# Side-chain changes in a minibinder against aminoacyl carrier protein 2

The target is aminoacyl carrier protein 2 from Candidatus Venteria ishoeyi, and the sequence used may represent one domain of it.

Target sequence: MSFNQTEIQTQVNQILASFIQKATGWEGELDPETSLINGGLIDSLSLVNVVVALQQNFSIEIGIPEITLENFDTLNAIYQMIENKLGVGCAVCEFSFF

The site is largely nonpolar. One helical stretch contributes Ser44, Leu45, Leu47, Val48, Asn49 and Val52. Ile64, Pro65, Leu69 and Glu70 are also helical, while Ile37, Ile67 and Thr68 lie in loops. The binder, a 73-residue miniprotein, meets this surface with its first two helices.

Starting binder: SDARDERTIRFLARNAADLGNELRRMEAAGVSPDDPEYRKLLRVHTLIEDYIPVLKRRLPISRLAHRLFGLPN

In silico complex, binder last:
Amino acid sequence: MSFNQTEIQTQVNQILASFIQKATGWEGELDPETSLINGGLIDSLSLVNVVVALQQNFSIEIGIPEITLENFDTLNAIYQMIENKLGVGCAVCEFSFF
Amino acid sequence: SDARDERTIRFLARNAADLGNELRRMEAAGVSPDDPEYRKLLRVHTLIEDYIPVLKRRLPISRLAHRLFGLPN
């Protein structure tokens, strides 16, 4: 299965929004820089379910070493982790690669 | 890096504690050991608990002493 960045970000948003809505009743739009874990929108049980949902949705494996605040505290961090695992590259990185 | 590993250890330890508490709550409520949600949480809890010592072995003893016992570096 092949994903572009727009599809990845849309699907990550849908997954995270459903868990956050269920856990907190939050119905607003999520800013990609909003702190999810430190901000209390996701607890440890929700995080487990989010990881499982991401693995199933994108057909990827997320190992315990990858379950870090740096990878999961914001939507932007989650996008980057998923994009890296799927090989959906940063085009700027390719042109700035020196 | 050592600082990233220390942050990861703290994060995983908190997650393991929270998962352990939820597992105990499910057990007290009589949830079957074969319950799919229980088994999922138990598996993740076990994997985290197994990984924390691996990560701790990578840190210099002086950084662990400061972090765990409040001793100066």
């Amino acid at each position: 299965m092949s994903f572009n960045q727009t599809e990845i970000q849309t699907q990550v948003n849908q997954i995270l929004a459903s868990f956050i809505q269920k856990a907190t009743g939050w119905e607003g739009e999520l800013d990609p820089e909003t702190s999810l874990i430190n901000g209390g929108l996701i607890d440890s049980l929700s995080l487990v379910n989010v990881v499982v949902a991401l693995q199933q949705n994108f057909s990827i494996e997320i190992g315990i070493p990858e379950i870090t605040l740096e990878n999961f505290d914001t939507l932007n961090a989650i996008y980057q982790m998923i994009e890296n695992k799927l090989g959906v590259g940063c085009a700027v990185c390719e042109f700035s690669f020196f | 890096s050592d600082a990233r590993d220390e942050r990861t250890i703290r994060f995983l330890a908190r997650n393991a504690a929270d998962l352990g508490n939820e597992l105990r709550r499910m057990e007290a409520a009589g949830v079957s050991p074969d319950d799919p949600e229980y088994r999922k949480l138990l598996r993740v809890h076990t994997l985290i608990e197994d990984y924390i010592p691996v990560l701790k072995r990578r840190l210099p003893i002086s950084r662990l002493a400061h972090r765990l016992f409040g001793l100066p570096n």

The structures and every effect on binding described here come from computation, not experiment. Each round changes the binder and compares the result with the best design so far.

## Round 1: Thr8 to Asn

Thr8, in the binder's first helix, only grazes target Thr68. With Asn in its place, predicted affinity is much higher, and the change is kept. Asn8 rests against Thr68 and hydrogen-bonds to the backbone of target Leu69, probably because its amide reaches farther than the threonine hydroxyl. The salt bridge to target Glu70 also passes from binder Arg7 to Arg4.

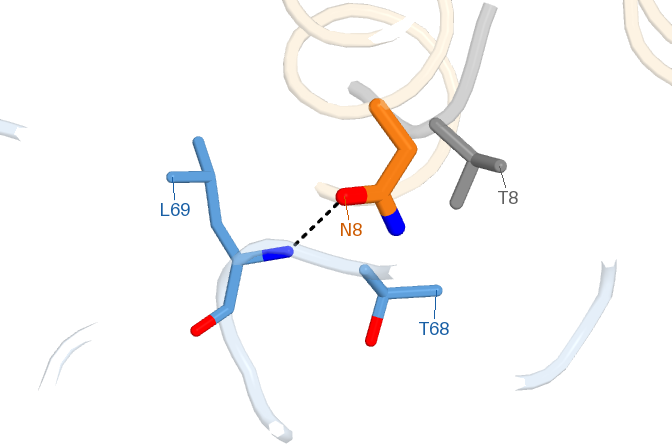
Thr8 to Asn beside target Thr68 and Leu69, with the old side chain in gray, the new one in orange and target residues in blue. The close-ups each come from a single predicted structure, whose polar contacts are dashed; the text counts only contacts that most of the models share.

## Round 2: Val44 to Ala

Binder Val44, in the second helix, lies against target Val48. Shortening it to Ala is expected to help, and the change is carried forward. Ala44 still touches Val48, although binder Ile48 loses its contact with target Ile64. The smaller side chain may let the helix sit more comfortably, but the contacts alone do not explain the gain.

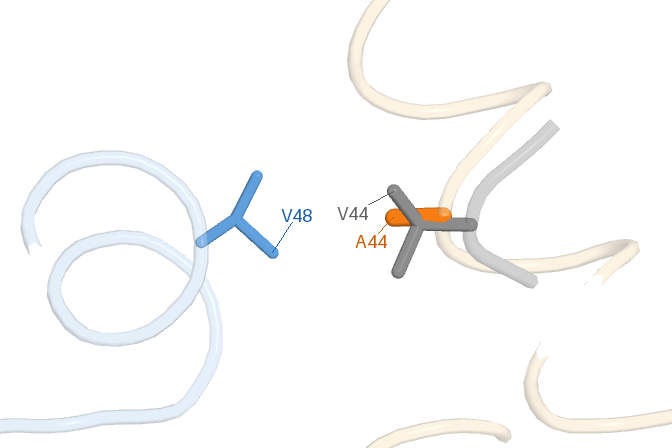
Binder Val44 to Ala, shown with target Val48.

## Round 3: Asn15 to Met and Leu55 to Ala

Asn15, in the first helix, touches and hydrogen-bonds to target Ser44; Leu55, in the second, makes no lasting contact with the target. Predicted affinity is higher with both replaced, and both changes stay.

Met15 gives up the hydrogen bond but spans target Ser44 and Leu47, while Ala55 remains off the interface. Binder Leu12 and Ile48 pick up contact with target Ile64, and Asn8 loses its backbone hydrogen bond. A flexible nonpolar side chain plausibly suits the surface near Leu47, though neither change can be credited alone.

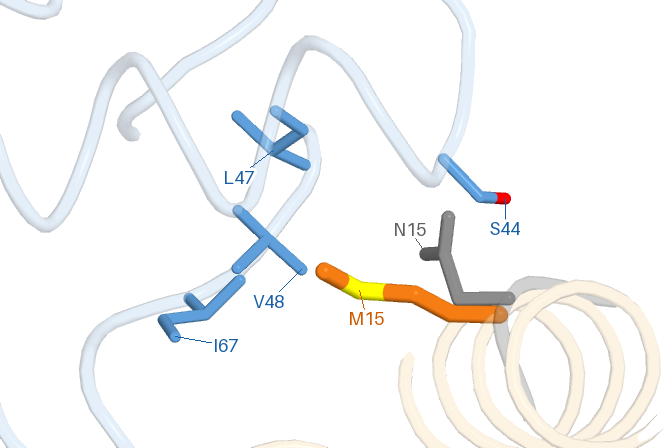
Asn15 to Met among target Ser44, Leu47, Val48 and Ile67.

## Round 4: Phe11 to Leu

The ring of Phe11, in the first helix, lies among target Ile37, Leu47, Ile67, Thr68 and Leu69. Substituting Leu leaves predicted affinity about the same, so Phe is retained. Leu11 reaches only Thr68 and Leu69, and binder Lys40 and Leu41 lose target Val48. Gains elsewhere may compensate: Asn8 recovers its hydrogen bond, Met15 reaches target Ile67, and Leu19 meets target Leu45.

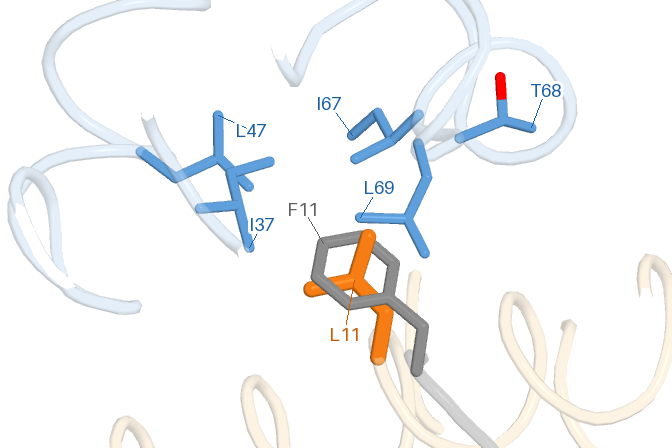
Phe11 to Leu with target Ile37, Leu47, Ile67, Thr68 and Leu69.

## Round 5: Asp18 to Tyr and Leu41 to His

Asp18, in the first helix, sits against target Ser44 and hydrogen-bonds to it. Leu41, in the second, covers target Leu45 and Val48. This pair of changes is expected to hurt badly and is discarded. The variant cannot be placed reliably on the target, so its contacts are unknown. A bulky ring may disrupt the serine contact, or a polar histidine may sit poorly on the nonpolar patch.

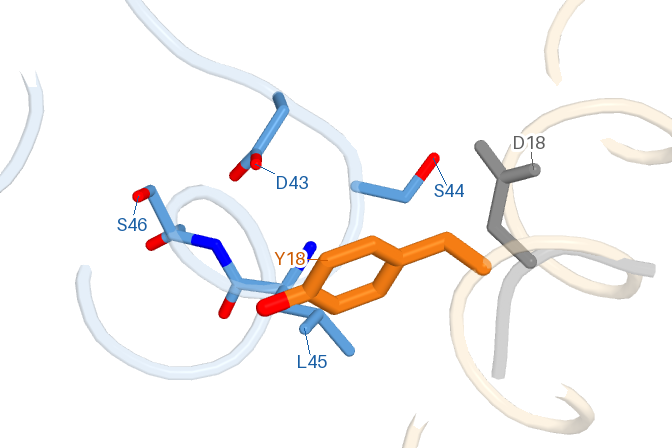
Asp18 to Tyr, with the variant laid onto the earlier design's pose near target Asp43, Ser44, Leu45 and Ser46.

## Round 6: Leu19 to Ala

Leu19 extends from the first helix onto target Val48. Predicted affinity is much lower with Ala, and Leu stays. Ala19 merely brushes target Leu45. Binder Lys40 and Leu41 also lose Val48, and the hydrogen bond from Lys40 to target Asn49 disappears; a new contact between Met15 and target Ile67 does not make up for this. The leucine appears to support a whole cluster of side chains around Val48.

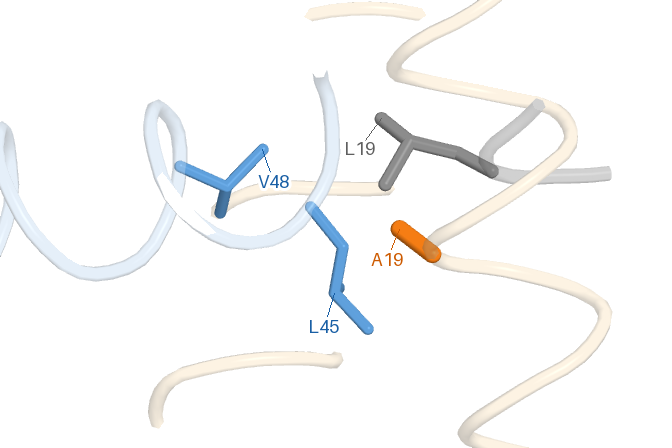
Leu19 to Ala beside target Leu45 and Val48.

## Round 7: Leu47 to Tyr and Tyr51 to Phe

In the binder's second helix, Leu47 touches target Ile64, and Tyr51 lies over Ile64 and Pro65. Together the changes are expected to hurt, and neither is kept. Both new rings preserve those contacts, while the distant salt bridge between binder Arg4 and target Glu70 is lost. The binder may shift slightly, but the local contacts offer no clear explanation.

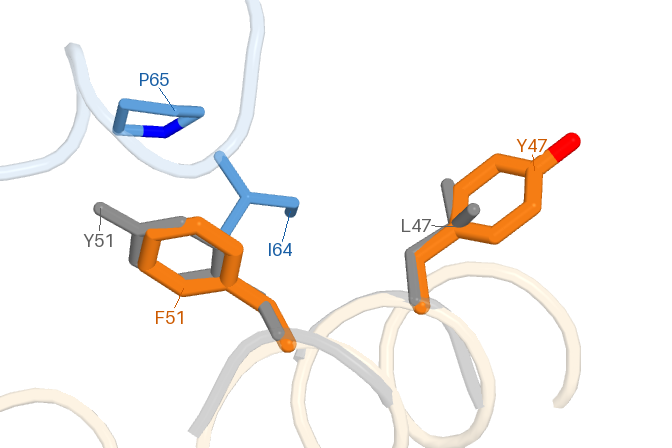
Binder Leu47 to Tyr and Tyr51 to Phe, with target Ile64 and Pro65.

## Round 8: Lys40 to Glu and Ile48 to Pro

Lys40, in the second helix, runs along target Val48 and Val52 and hydrogen-bonds to Asn49. Binder Ile48, two turns on, touches target Ile64. The variant's predicted affinity is far lower, and it is set aside. No dependable bound arrangement emerges. Proline lacks the backbone NH that a helix needs and is a likely cause, although the charge reversal at position 40 may contribute.

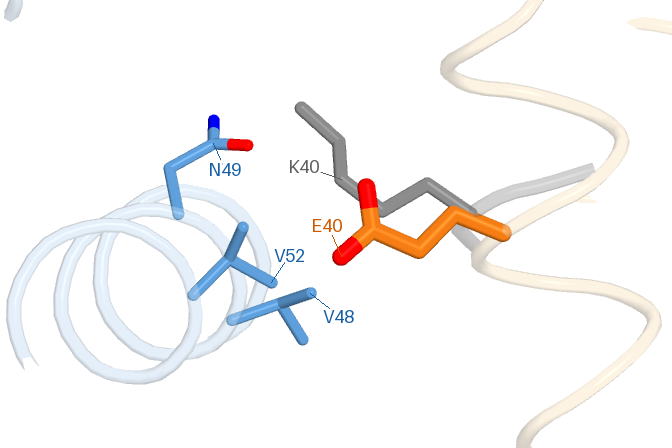
Lys40 to Glu, with the variant laid onto the earlier design's pose near target Val48, Asn49 and Val52.

## Round 9: Met15 to Phe and Tyr51 to Leu

Binder Met15 contacts target Ser44 and Leu47, while Tyr51 covers target Ile64 and Pro65. Replacing both is expected to hurt severely, so the best design so far stands. The model leaves the variant's position on the target uncertain. A rigid ring may not fit where methionine can bend, or leucine may cover Pro65 less well than an aromatic face does.

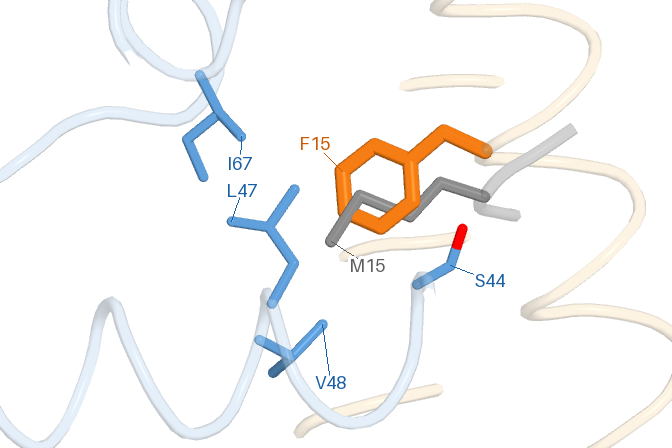
Met15 to Phe near target Ser44, Leu47, Val48 and Ile67.

## Round 10: Glu22 to Gln and Leu41 to Met

Glu22, in the first helix, touches target Leu45, and binder Leu41 touches both Leu45 and target Val48. Predicted affinity is essentially unchanged, and the pair is not adopted. Gln22 keeps its contact, whereas Met41 retains only Val48. Both replacements are similar in size to the originals, which may explain the tolerance.

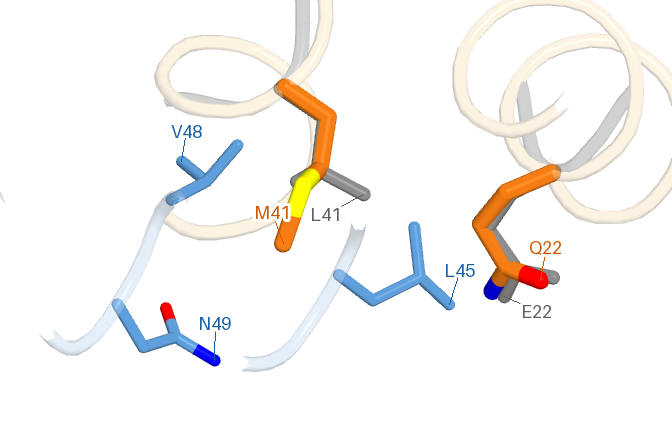
Glu22 to Gln and Leu41 to Met, with target Leu45, Val48 and Asn49.

## Round 11: Asn8 to Gln and Met15 to Ile

Binder Asn8 rests on target Thr68, and Met15 on target Ser44 and Leu47. The two changes together are expected neither to help nor to hurt, and are dropped. Gln8 keeps Thr68 and hydrogen-bonds to the backbone of target Ile64 and Pro65, while Ile15 reaches only Ser44. Binder Leu12 gains target Ile67, and Lys40 loses target Val48. The new hydrogen bonds may offset the lost packing.

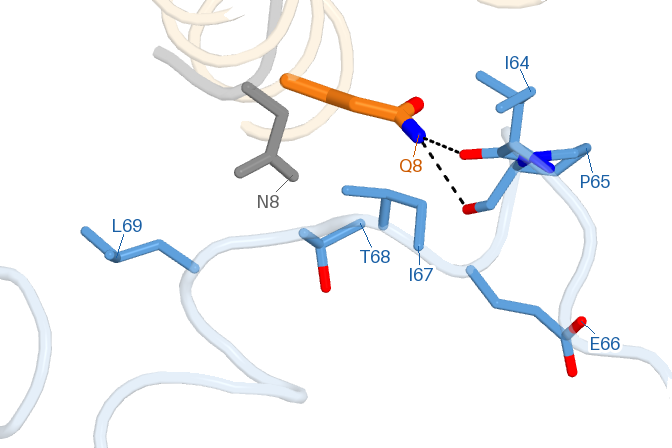
Asn8 to Gln alongside the target segment from Ile64 to Leu69.

## Round 12: Leu12 to Trp and Met15 to Thr

Leu12, in the first helix, contacts target Ile64, one turn from where Met15 meets target Ser44 and Leu47. Predicted affinity hardly moves, and both original residues remain. Trp12 lies against target Thr68 and hydrogen-bonds to the backbone of Ile67, while Thr15 only skims Ser44. Again, a bond to the target's backbone may balance a shorter side chain at position 15.

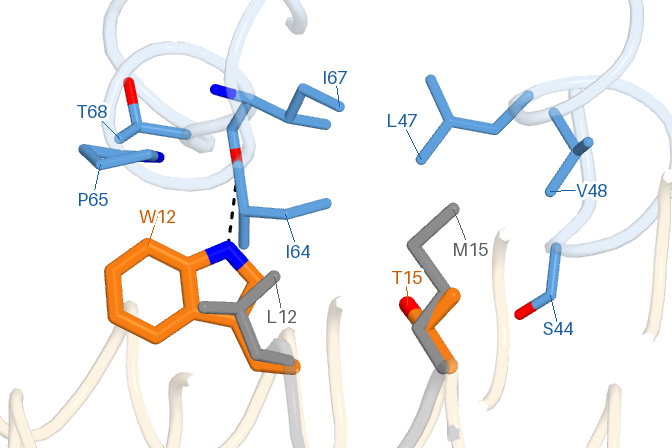
Leu12 to Trp and Met15 to Thr, with target Ser44, Leu47, Val48, Ile64, Pro65, Ile67 and Thr68.

## Round 13: Arg58 to Ala

Arg58, in the second helix, has no persistent partner on the target. Trimming it to Ala has no clear effect on predicted affinity and is not carried forward. Ala58 is also out of contact, so the lost charge probably matters little to the interface.

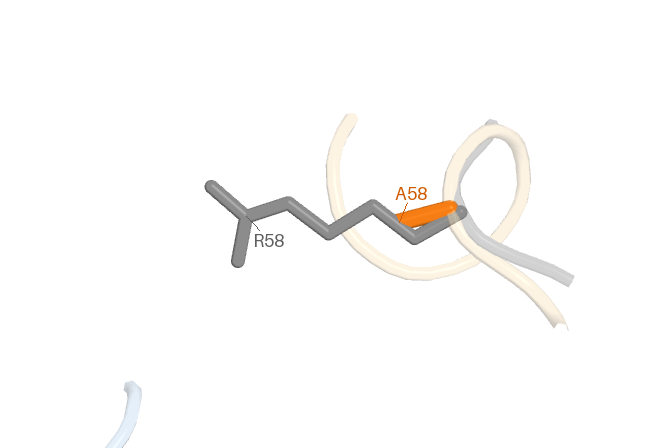
Arg58 to Ala, with no target residue close enough to be drawn.

## Round 14: Ala13 to Thr

Ala13 belongs to the first helix but does not engage the target. With Thr, predicted affinity is about the same, and Ala stays. Thr13 finds no partner either, consistent with a position outside the binding face.

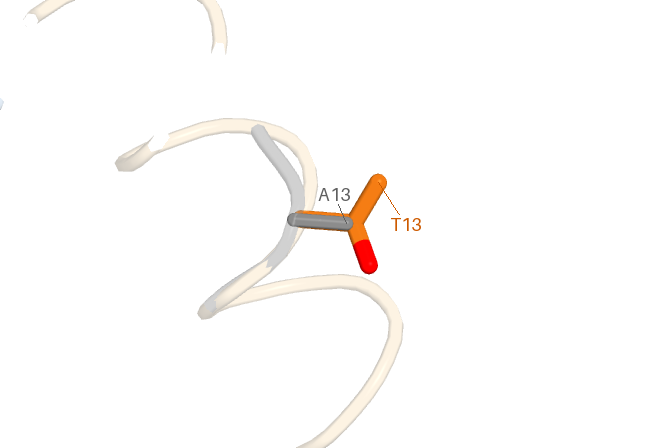
Ala13 to Thr, with no target residue near enough to show.

## Round 15: Leu47 to Arg

Binder Leu47 lies against target Ile64. Arg here is expected to make little difference and is not adopted. It keeps the Ile64 contact, presumably through the hydrocarbon part of its side chain, which can stand in for leucine while the charged tip stays in solvent.

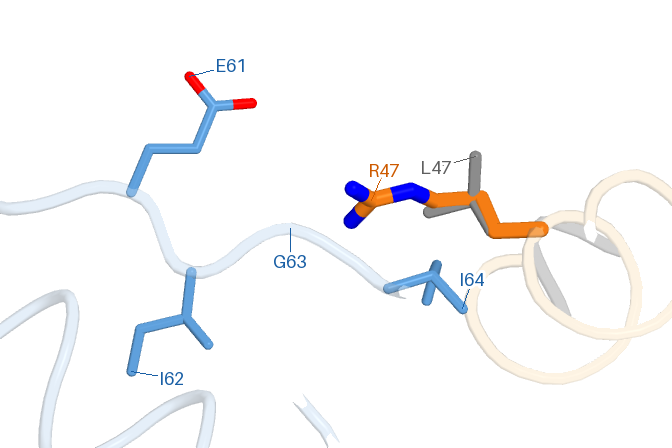
Binder Leu47 to Arg near target Glu61, Ile62, Gly63 and Ile64.

## Round 16: Glu22 to Leu

Binder Glu22 touches target Leu45. Changing it to Leu leaves predicted affinity level, so Glu remains. Leu22 makes the same contact, and binder Leu19 additionally meets target Ser44. Since Glu, Gln and Leu all touch Leu45, a few side-chain carbons seem sufficient here, whatever the charge.

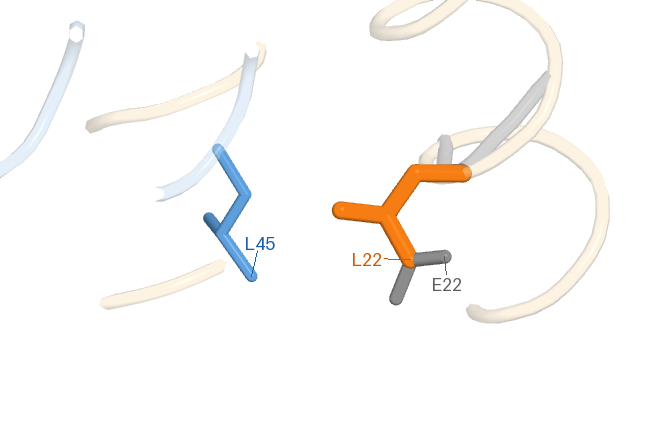
Glu22 to Leu beside target Leu45.

## Round 17: Lys40 to Tyr and Ile48 to Leu

Binder Lys40 lies along target Val48 and Val52 and hydrogen-bonds to Asn49, while binder Ile48 contacts target Ile64. Predicted affinity is much lower for this pair, which is rejected. Tyr40 and Leu48 keep the nonpolar contacts, but the bond to Asn49 is gone. Binder Leu12 also loses Ile64, although Asn8 regains its bond to the backbone of target Leu69. Leaving Asn49 without its partner may be costly, but the ring's bulk or the altered shape at position 48 could also be responsible.

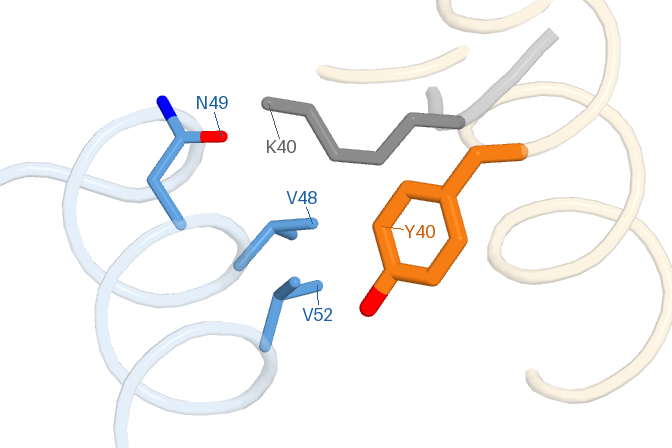
Lys40 to Tyr with target Val48, Asn49 and Val52.

## Round 18: Glu37 to Gln and Lys40 to Ile

Binder Glu37, in the second helix, makes only glancing contact with target Asn49, whose hydrogen-bond partner is Lys40; the lysine also lies along target Val48 and Val52. The two changes are expected to help, and both are kept. Gln37 now hydrogen-bonds to Asn49, while Ile40 only lightly touches those three target residues. An amide can both donate and accept hydrogen bonds, so Gln37 plausibly takes over the lysine's polar role, though the two changes are not tested separately.

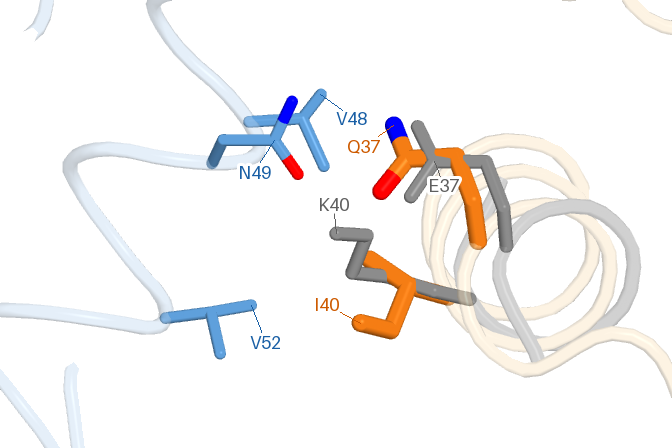
Binder Glu37 to Gln and Lys40 to Ile, with target Val48, Asn49 and Val52.

## The final design and what the predictions favor

The best design overall is that of round 18, which differs from the start by Asn8, Met15, Gln37, Ile40, Ala44 and Ala55. Its interface is modelled with confidence, and its predicted affinity is much higher than that of the starting binder.

Final binder: SDARDERNIRFLARMAADLGNELRRMEAAGVSPDDPQYRILLRAHTLIEDYIPVAKRRLPISRLAHRLFGLPN

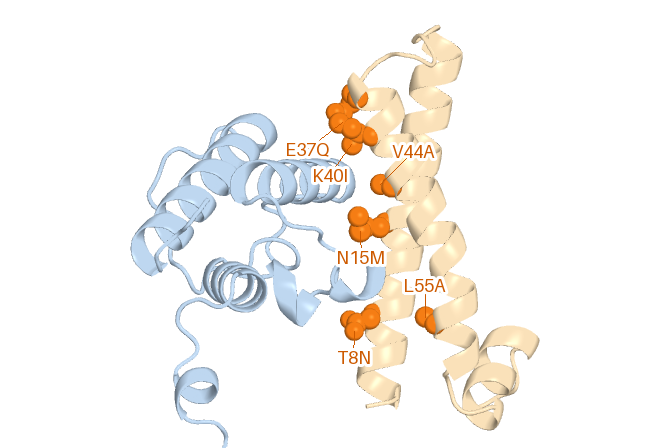
The final complex, with the target in pale blue, the binder in pale orange and the side chains that differ from the start as orange spheres.

The predictions favor nonpolar cover for target Val48, with a full-sized leucine at binder position 19, a small alanine at 44, and Leu or Met at 41. Binder Leu12, Leu47, Ile48 and Tyr51 cover target Ile64, with the tyrosine extending over Pro65, although position 47 also accepts Arg. Phe11 and Met15 fill the surface around target Leu47 and Ile67. Smaller residues are tolerated at both positions, at 15 only in combination with another change.

The favored polar groups are an amide at binder position 8 beside target Thr68, Asp18 on target Ser44, and a hydrogen-bond partner for target Asn49, here Gln37. Binder positions 13, 22 and 58 appear permissive.

The clearest thing to avoid is shortening Leu19 to Ala. The other predicted losses come from paired changes, so they support only caution: against proline within the second helix, against aromatic rings at binder positions 15, 18, 40 and 47, against histidine at 41, and against replacing Tyr51 or leaving target Asn49 without a partner.